Researcher: A tyrosine on a strand is the only aromatic residue in this site on a YwqK family antitoxin, from a Flavobacteriales bacterium. The binder is a nanobody, numbered sequentially rather than by an antibody scheme.

The target is: MKVIILSIALFTAVSLSAQDATGTKYNADGSVHSTCVIEGDHVWVTEYYSDGSVKEKGSYYRTLPDGPWERYDASGDLVVRGYFRQGRRDGRWQFFKTTDGGQMELYYETGVMVSGERYNAGGEVVEKR

The starting nanobody is: QVQLQESGGGLVQAGGSLRLSCAASGTVSNFDLSGWYRQAPGKQREWVAGISSGGTTNYADFVKGRFTISRDNAKNTVFLQMNSLKPEDTAVYYCNRLYISRGSLTIPWGKGTQVTVSS

The two are predicted to dock like this:
């Protein structure tokens, strides 16, 4: 396996190492705090809780936040999902597990909130904007 | 922490050329994505050109082959050659870079340089 991959991968590995960069930041106790990957124009970042579960994931296109961004609580449940475009919030932003156990859904156009709804734990709309 | 400083802006007649530079202070060995952005008064900042990890270049449609981004890693400097300038290119031009330092993503911005194109 190694030799065949190494011959083709030498050609491919030269291309890959010219294109990629990675980083890992550690907490004081040696556990992983966060990782990041740069691949061409795309960048991905993941932050972790101290027990290794995912706390936040996000992406960049070129040098600005772009694409999906998600945050999780310590139990592993999604608590925020949204999107960026060219560094600004854009499209639907969802916030789960709000104060009443409900959720909130906001809509952005180029960083400006243009509408939104808040739901109670029973799924009923309790506020519109 | 790396600081960026743009230079090379100024006043130029339509059809003219300028070369912007973005110099990084400190050691930035490998990276890294670089971008040029511009902001005209009353408008949002917009992307102009970028150079990705590995050296691939990309441009906004409105530059239409008039601008060229390049990088000199030995000098920690990114350049924007701007040819065939038009009055609508008038703006403050900013650079940024995105790189990994001590395991973390770091994205410094320059303070900007004014480009003014008179008709």

Modeller: All the structures and binding changes here are computed, with none measured in a lab. That tyrosine, the target's Y60, lies with V43, I38 and C36 in a hydrophobic patch, covered by L98, I100, L105 and I107 of the binder's CDR3. Nearby target loops present D41, R62, T63 and L64.

Researcher: True or false: Y99W, in CDR3, would cost the nanobody some binding.

Modeller: True, binding is predicted to fall. Y99 has no stable contact with the target, and the tryptophan only grazes the target's K25. The mutant adopts a different pose, which these sparse contacts do not explain. The starting design remains the current lead.

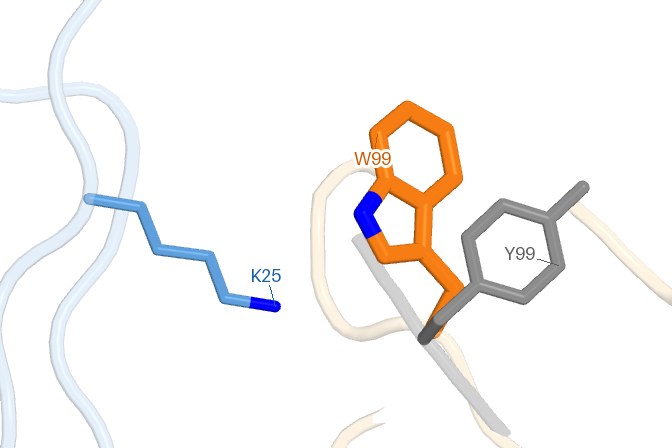
Y99W near target K25, with the old binder laid onto the new pose, the old side chain in gray, the new in orange and target residues in blue. Each close-up shows one of several predicted models, with close polar atoms joined by dashes; a bond that most other predictions lack is treated as absent in the text.

Researcher: Is S34Q in CDR1, together with R102D in CDR3, neutral for binding?

Modeller: No, it is predicted to be beneficial, and this mutant becomes the current lead. Before and after, position 34 only brushes the target's T63, and position 102 its K25. The gains lie elsewhere: binder S53 and G103 form backbone-to-backbone hydrogen bonds with target G40 and T24, respectively, and binder L105 reaches target C36. The loops may settle better, but neither change can be credited alone.

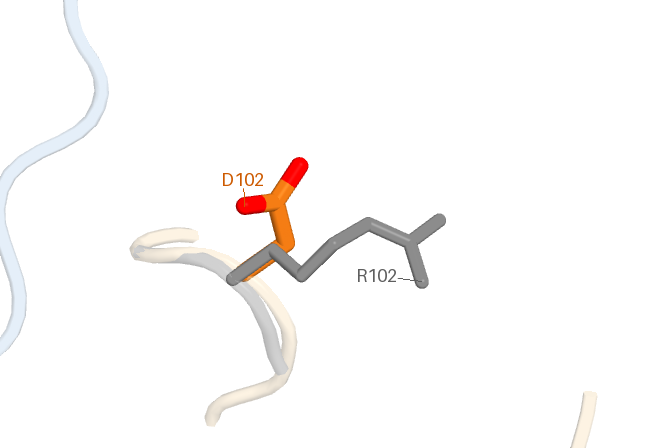
R102D, with no target residue close enough to be drawn.

Researcher: What is the expected affinity change for G103L with S104N, both in CDR3?

Modeller: A large decrease. The glycine's backbone bond to target T24 gives way to leucine contacts with target V45, E56 and W69. Position 104 trades light contact with target K25 and C36 for light contact with Y60. The pose shifts, and binder S53 loses its bonds to target G40, so the added packing may not repay the lost backbone pairing.

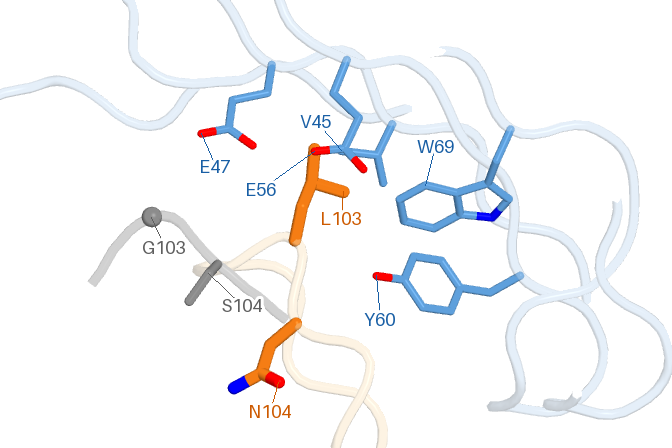
G103L and S104N with target V45, E56, Y60 and W69, the old binder laid onto the new pose.

Researcher: Does G103L impair binding when paired with I107L, also in CDR3?

Modeller: Yes, severely, in the prediction. The nanobody sits differently, with L103 against the target's V45 and Y60 and the bond to its T24 gone. Binder I107 rests on that same Y60, whereas L107 finds no lasting partner. This pair cannot show how the damage is shared.

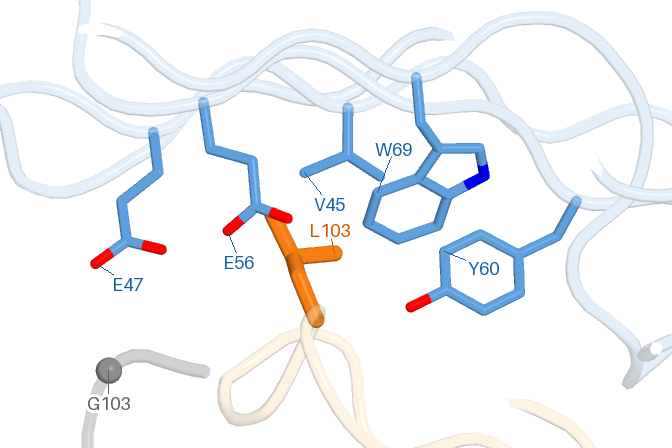
G103L with target V45, E56, Y60 and W69, the old binder laid onto the new pose.

Researcher: True or false: L98F with L105F, in CDR3, would cost some binding.

Modeller: True, and the predicted loss is large. In the current lead, both leucines touch the target's I38, V43 and Y60. The mutant has no reliable placement, so its contacts are unknown. Two rigid aromatic rings may be too bulky to share that patch.

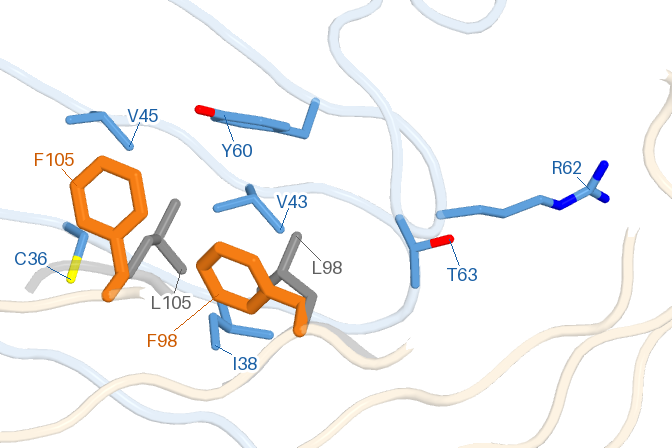
L98F and L105F with target I38, V43, V45 and Y60, the mutant laid onto the earlier pose.

Researcher: Is S104E a neutral change?

Modeller: No, it is computed to be detrimental. The serine skims target K25 and C36, while the glutamate makes a salt bridge with K25. However, binder G103 loses its backbone bond to target T24, and binder L105 leaves target V45. The new charge pair seems to be worth less than the neighbouring contacts it disturbs.

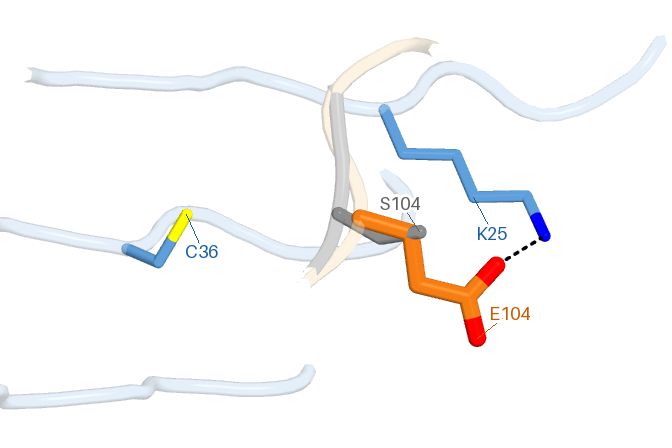
S104E with target K25 and C36.

Researcher: How is affinity expected to respond to N96V with I107N, in CDR3?

Modeller: With a steep drop. Valine still touches the target's T63, but cannot make the side-chain hydrogen bond that N96 does. N107 bonds to the backbone of T63 instead of covering target Y60. The pose shifts, and framework Y37 also loses its bond to T63. Either change could be responsible.

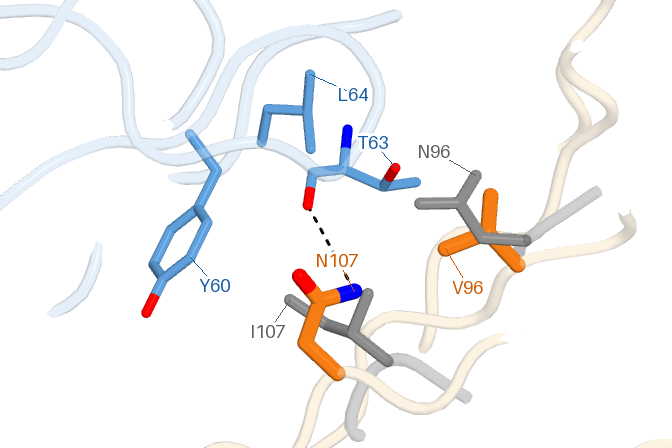
N96V and I107N with target Y60, T63 and L64.

Researcher: Does S53H in CDR2, with I100Y in CDR3, impair binding?

Modeller: Yes, modelled binding is weaker. S53 hydrogen-bonds to the backbone of target G40, while histidine holds no steady contact. I100 spans the target's A21, T22, G23, C36 and I38. In a shifted pose, tyrosine keeps only C36 and adds a hydrogen bond to target S34. Both replacements are larger, and either may fit less closely.

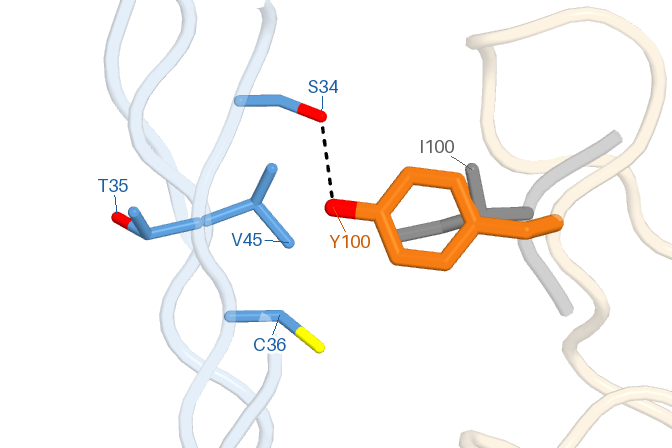
I100Y with target S34, T35, C36 and V45, the old binder laid onto the new pose.

Researcher: True or false: L105I would weaken binding.

Modeller: True, according to the prediction. Leucine reaches the target's C36, I38, V43, V45 and Y60, but isoleucine retains just V45 and Y60. The pose moves, and binder S53 lets go of target G40. The two side chains are the same size, so branching nearer the backbone probably suits this spot less well.

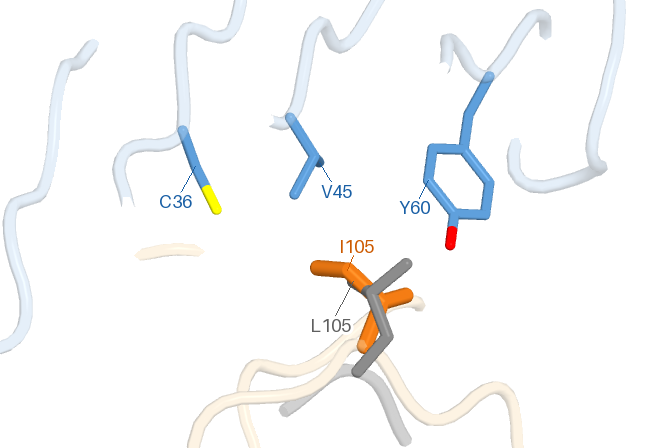
L105I with target C36, V45 and Y60, the old binder laid onto the new pose.

Researcher: Is L33F in CDR1, combined with I107G, neutral?

Modeller: No, it is predicted to be very harmful. In the current lead, L33 lies against target D41 and R62, and I107 against target Y60. No dependable pose emerges for the mutant. Crowding at position 33 and the missing side chain at 107 are both plausible causes.

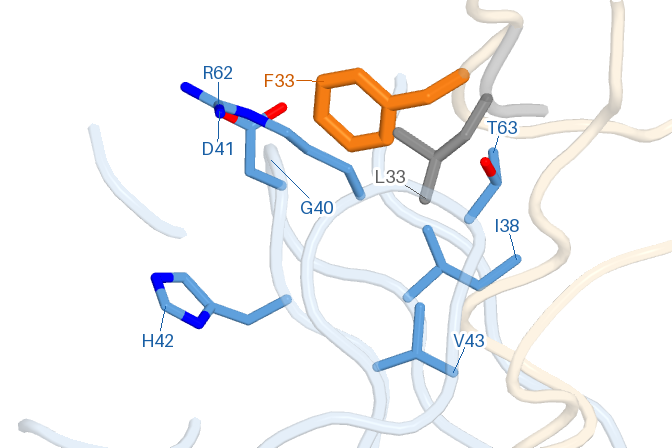
L33F with target I38, D41, R62 and T63, the mutant laid onto the earlier pose.

Researcher: What affinity change is expected from I107L alone?

Modeller: A large decrease. The side chain moves from the target's Y60 to its T63. Binder L98 also loses target I38, and binder S53 its bonds to target G40. Being hydrophobic is apparently not enough here, and isoleucine's shape may be what keeps it on the tyrosine. This change could by itself account for the poor showing of its pairing with G103L.

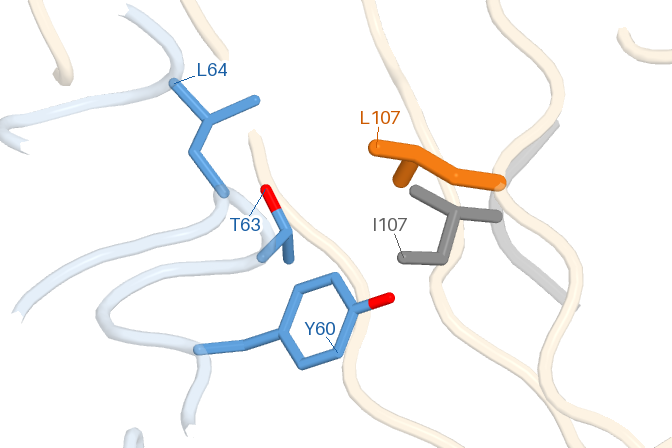
I107L with target Y60, T63 and L64.

Researcher: Does L98S impair binding?

Modeller: No, predicted binding is about the same. Leucine contacts the target's I38, V43, Y60 and T63. Serine, in a different pose, meets target Y60 and P65 and hydrogen-bonds to the backbone of T63. That arrangement may offset the lost hydrophobic contact, but the change is not carried forward.

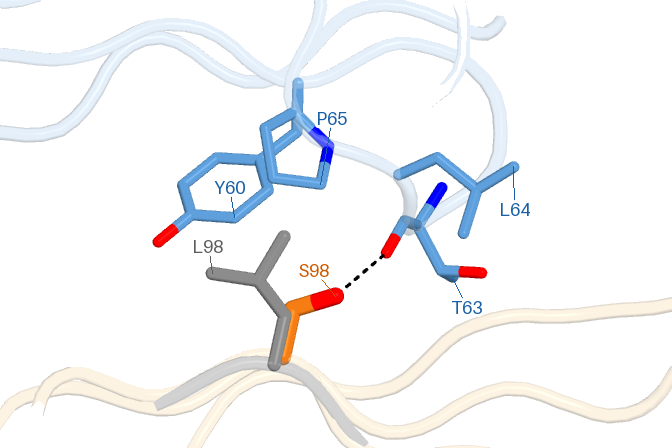
L98S with target Y60, T63, L64 and P65, the old binder laid onto the new pose.

Researcher: True or false: L33Q, with G54W in CDR2, would cost binding.

Modeller: True, the computed loss is large. Where leucine leans on target D41 and R62, glutamine hydrogen-bonds to the target backbone at G40, D41 and T63. G54 hardly reaches target Q19, while tryptophan lies against G40. The pose shifts, and binder L105 loses target V45. Polar groups must shed water to pair up, which may be why the extra bonds do not rescue this mutant.

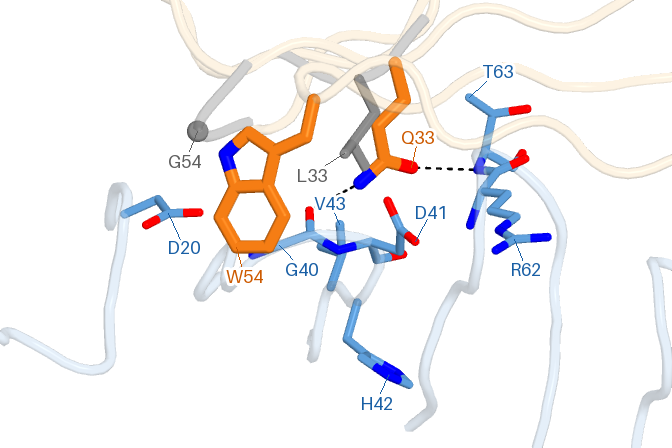
L33Q and G54W with target G40, D41, R62 and T63.

Researcher: Is F31K, in CDR1, neutral as far as binding goes?

Modeller: No, it improves predicted binding and joins S34Q and R102D in the current lead. Phenylalanine has no settled partner, whereas lysine rests against the target's D20. Binder S52 gains contact with target D41, although binder L105 loses target I38. A positive charge plausibly suits this acidic edge, even though no salt bridge is modelled.

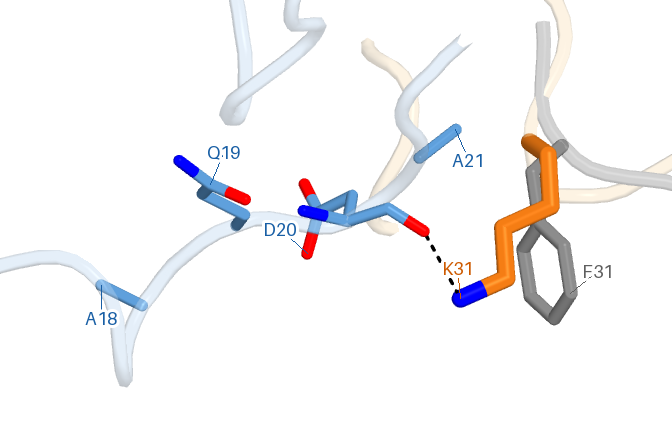
F31K with target A18, Q19, D20 and A21.

Researcher: What is the expected effect of L33T on affinity?

Modeller: A sharp decrease. Leucine now bridges the target's I38, D41 and R62, while threonine touches only its T63. Binder K31 comes off target D20, and binder S53 and G103 lose their backbone pairing with the target. Leucine's reach and nonpolar shape seem to help seat all three binding loops.

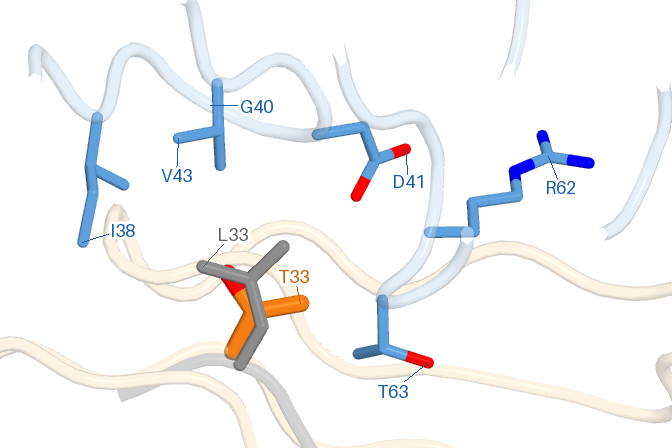
L33T with target I38, D41, R62 and T63.

Researcher: Does N58D in CDR2, together with L98I, impair binding?

Modeller: Yes, binding is predicted to suffer. Position 58 exchanges a hydrogen bond with target D41 for a salt bridge with target R62. Isoleucine at 98 keeps the target's V43, Y60 and T63 but misses I38. The cost could come from that lost contact or from placing an acid near D41, and the two are not separated.

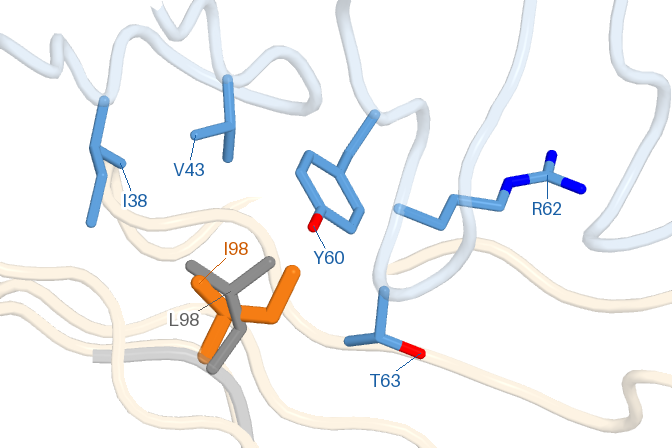
L98I with target I38, V43, Y60 and T63.

Researcher: Which design is best overall?

Modeller: The one carrying F31K, S34Q and R102D. It is predicted to bind far better than the start, with a confidently modelled interface.

Its sequence is: QVQLQESGGGLVQAGGSLRLSCAASGTVSNKDLQGWYRQAPGKQREWVAGISSGGTTNYADFVKGRFTISRDNAKNTVFLQMNSLKPEDTAVYYCNRLYISDGSLTIPWGKGTQVTVSS

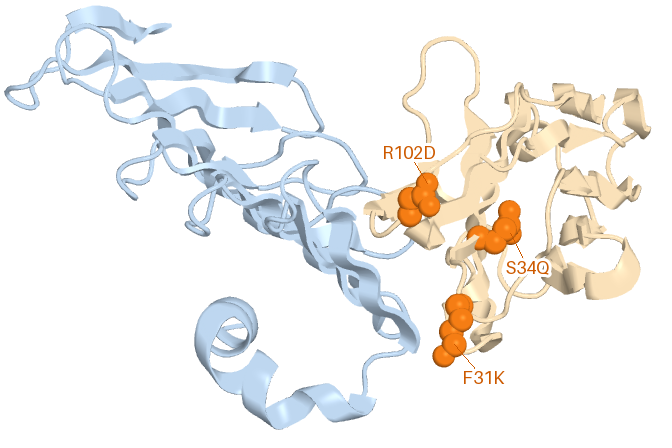
The whole final complex, with the target in pale blue, the binder in pale orange and the side chains that differ from the start as orange spheres.

Researcher: What does this target want from a binder?

Modeller: The predictions favor aliphatic CDR3 side chains of particular shapes over the target's strands: isoleucine at 107 on Y60, leucine at 105 across C36, V43, V45 and Y60, and, less certainly, isoleucine at 100. Binder L98 shares that patch, although serine is tolerated there in another pose. In CDR1, they favor leucine at 33 between the target's I38, D41 and R62, and lysine at 31 beside its D20.

Around that core, the favored design hydrogen-bonds through S53 to target G40, G103 to target T24, N58 to target D41, and Y37 and N96 to target T63. Framework Q44, W47 and W109 cover the target's R88, R62 and L64, respectively.

The predictions argue against swapping leucine and isoleucine at binder positions 105 and 107, and against threonine at 33, tryptophan at 99 or glutamate at 104. Bulkier residues at 33, 53, 54, 98, 100, 103 and 105 also fare poorly, though that evidence comes only from paired changes. Above all, they favor preserving the existing packing and backbone bonds over adding a salt bridge or hydrogen bond that disturbs them.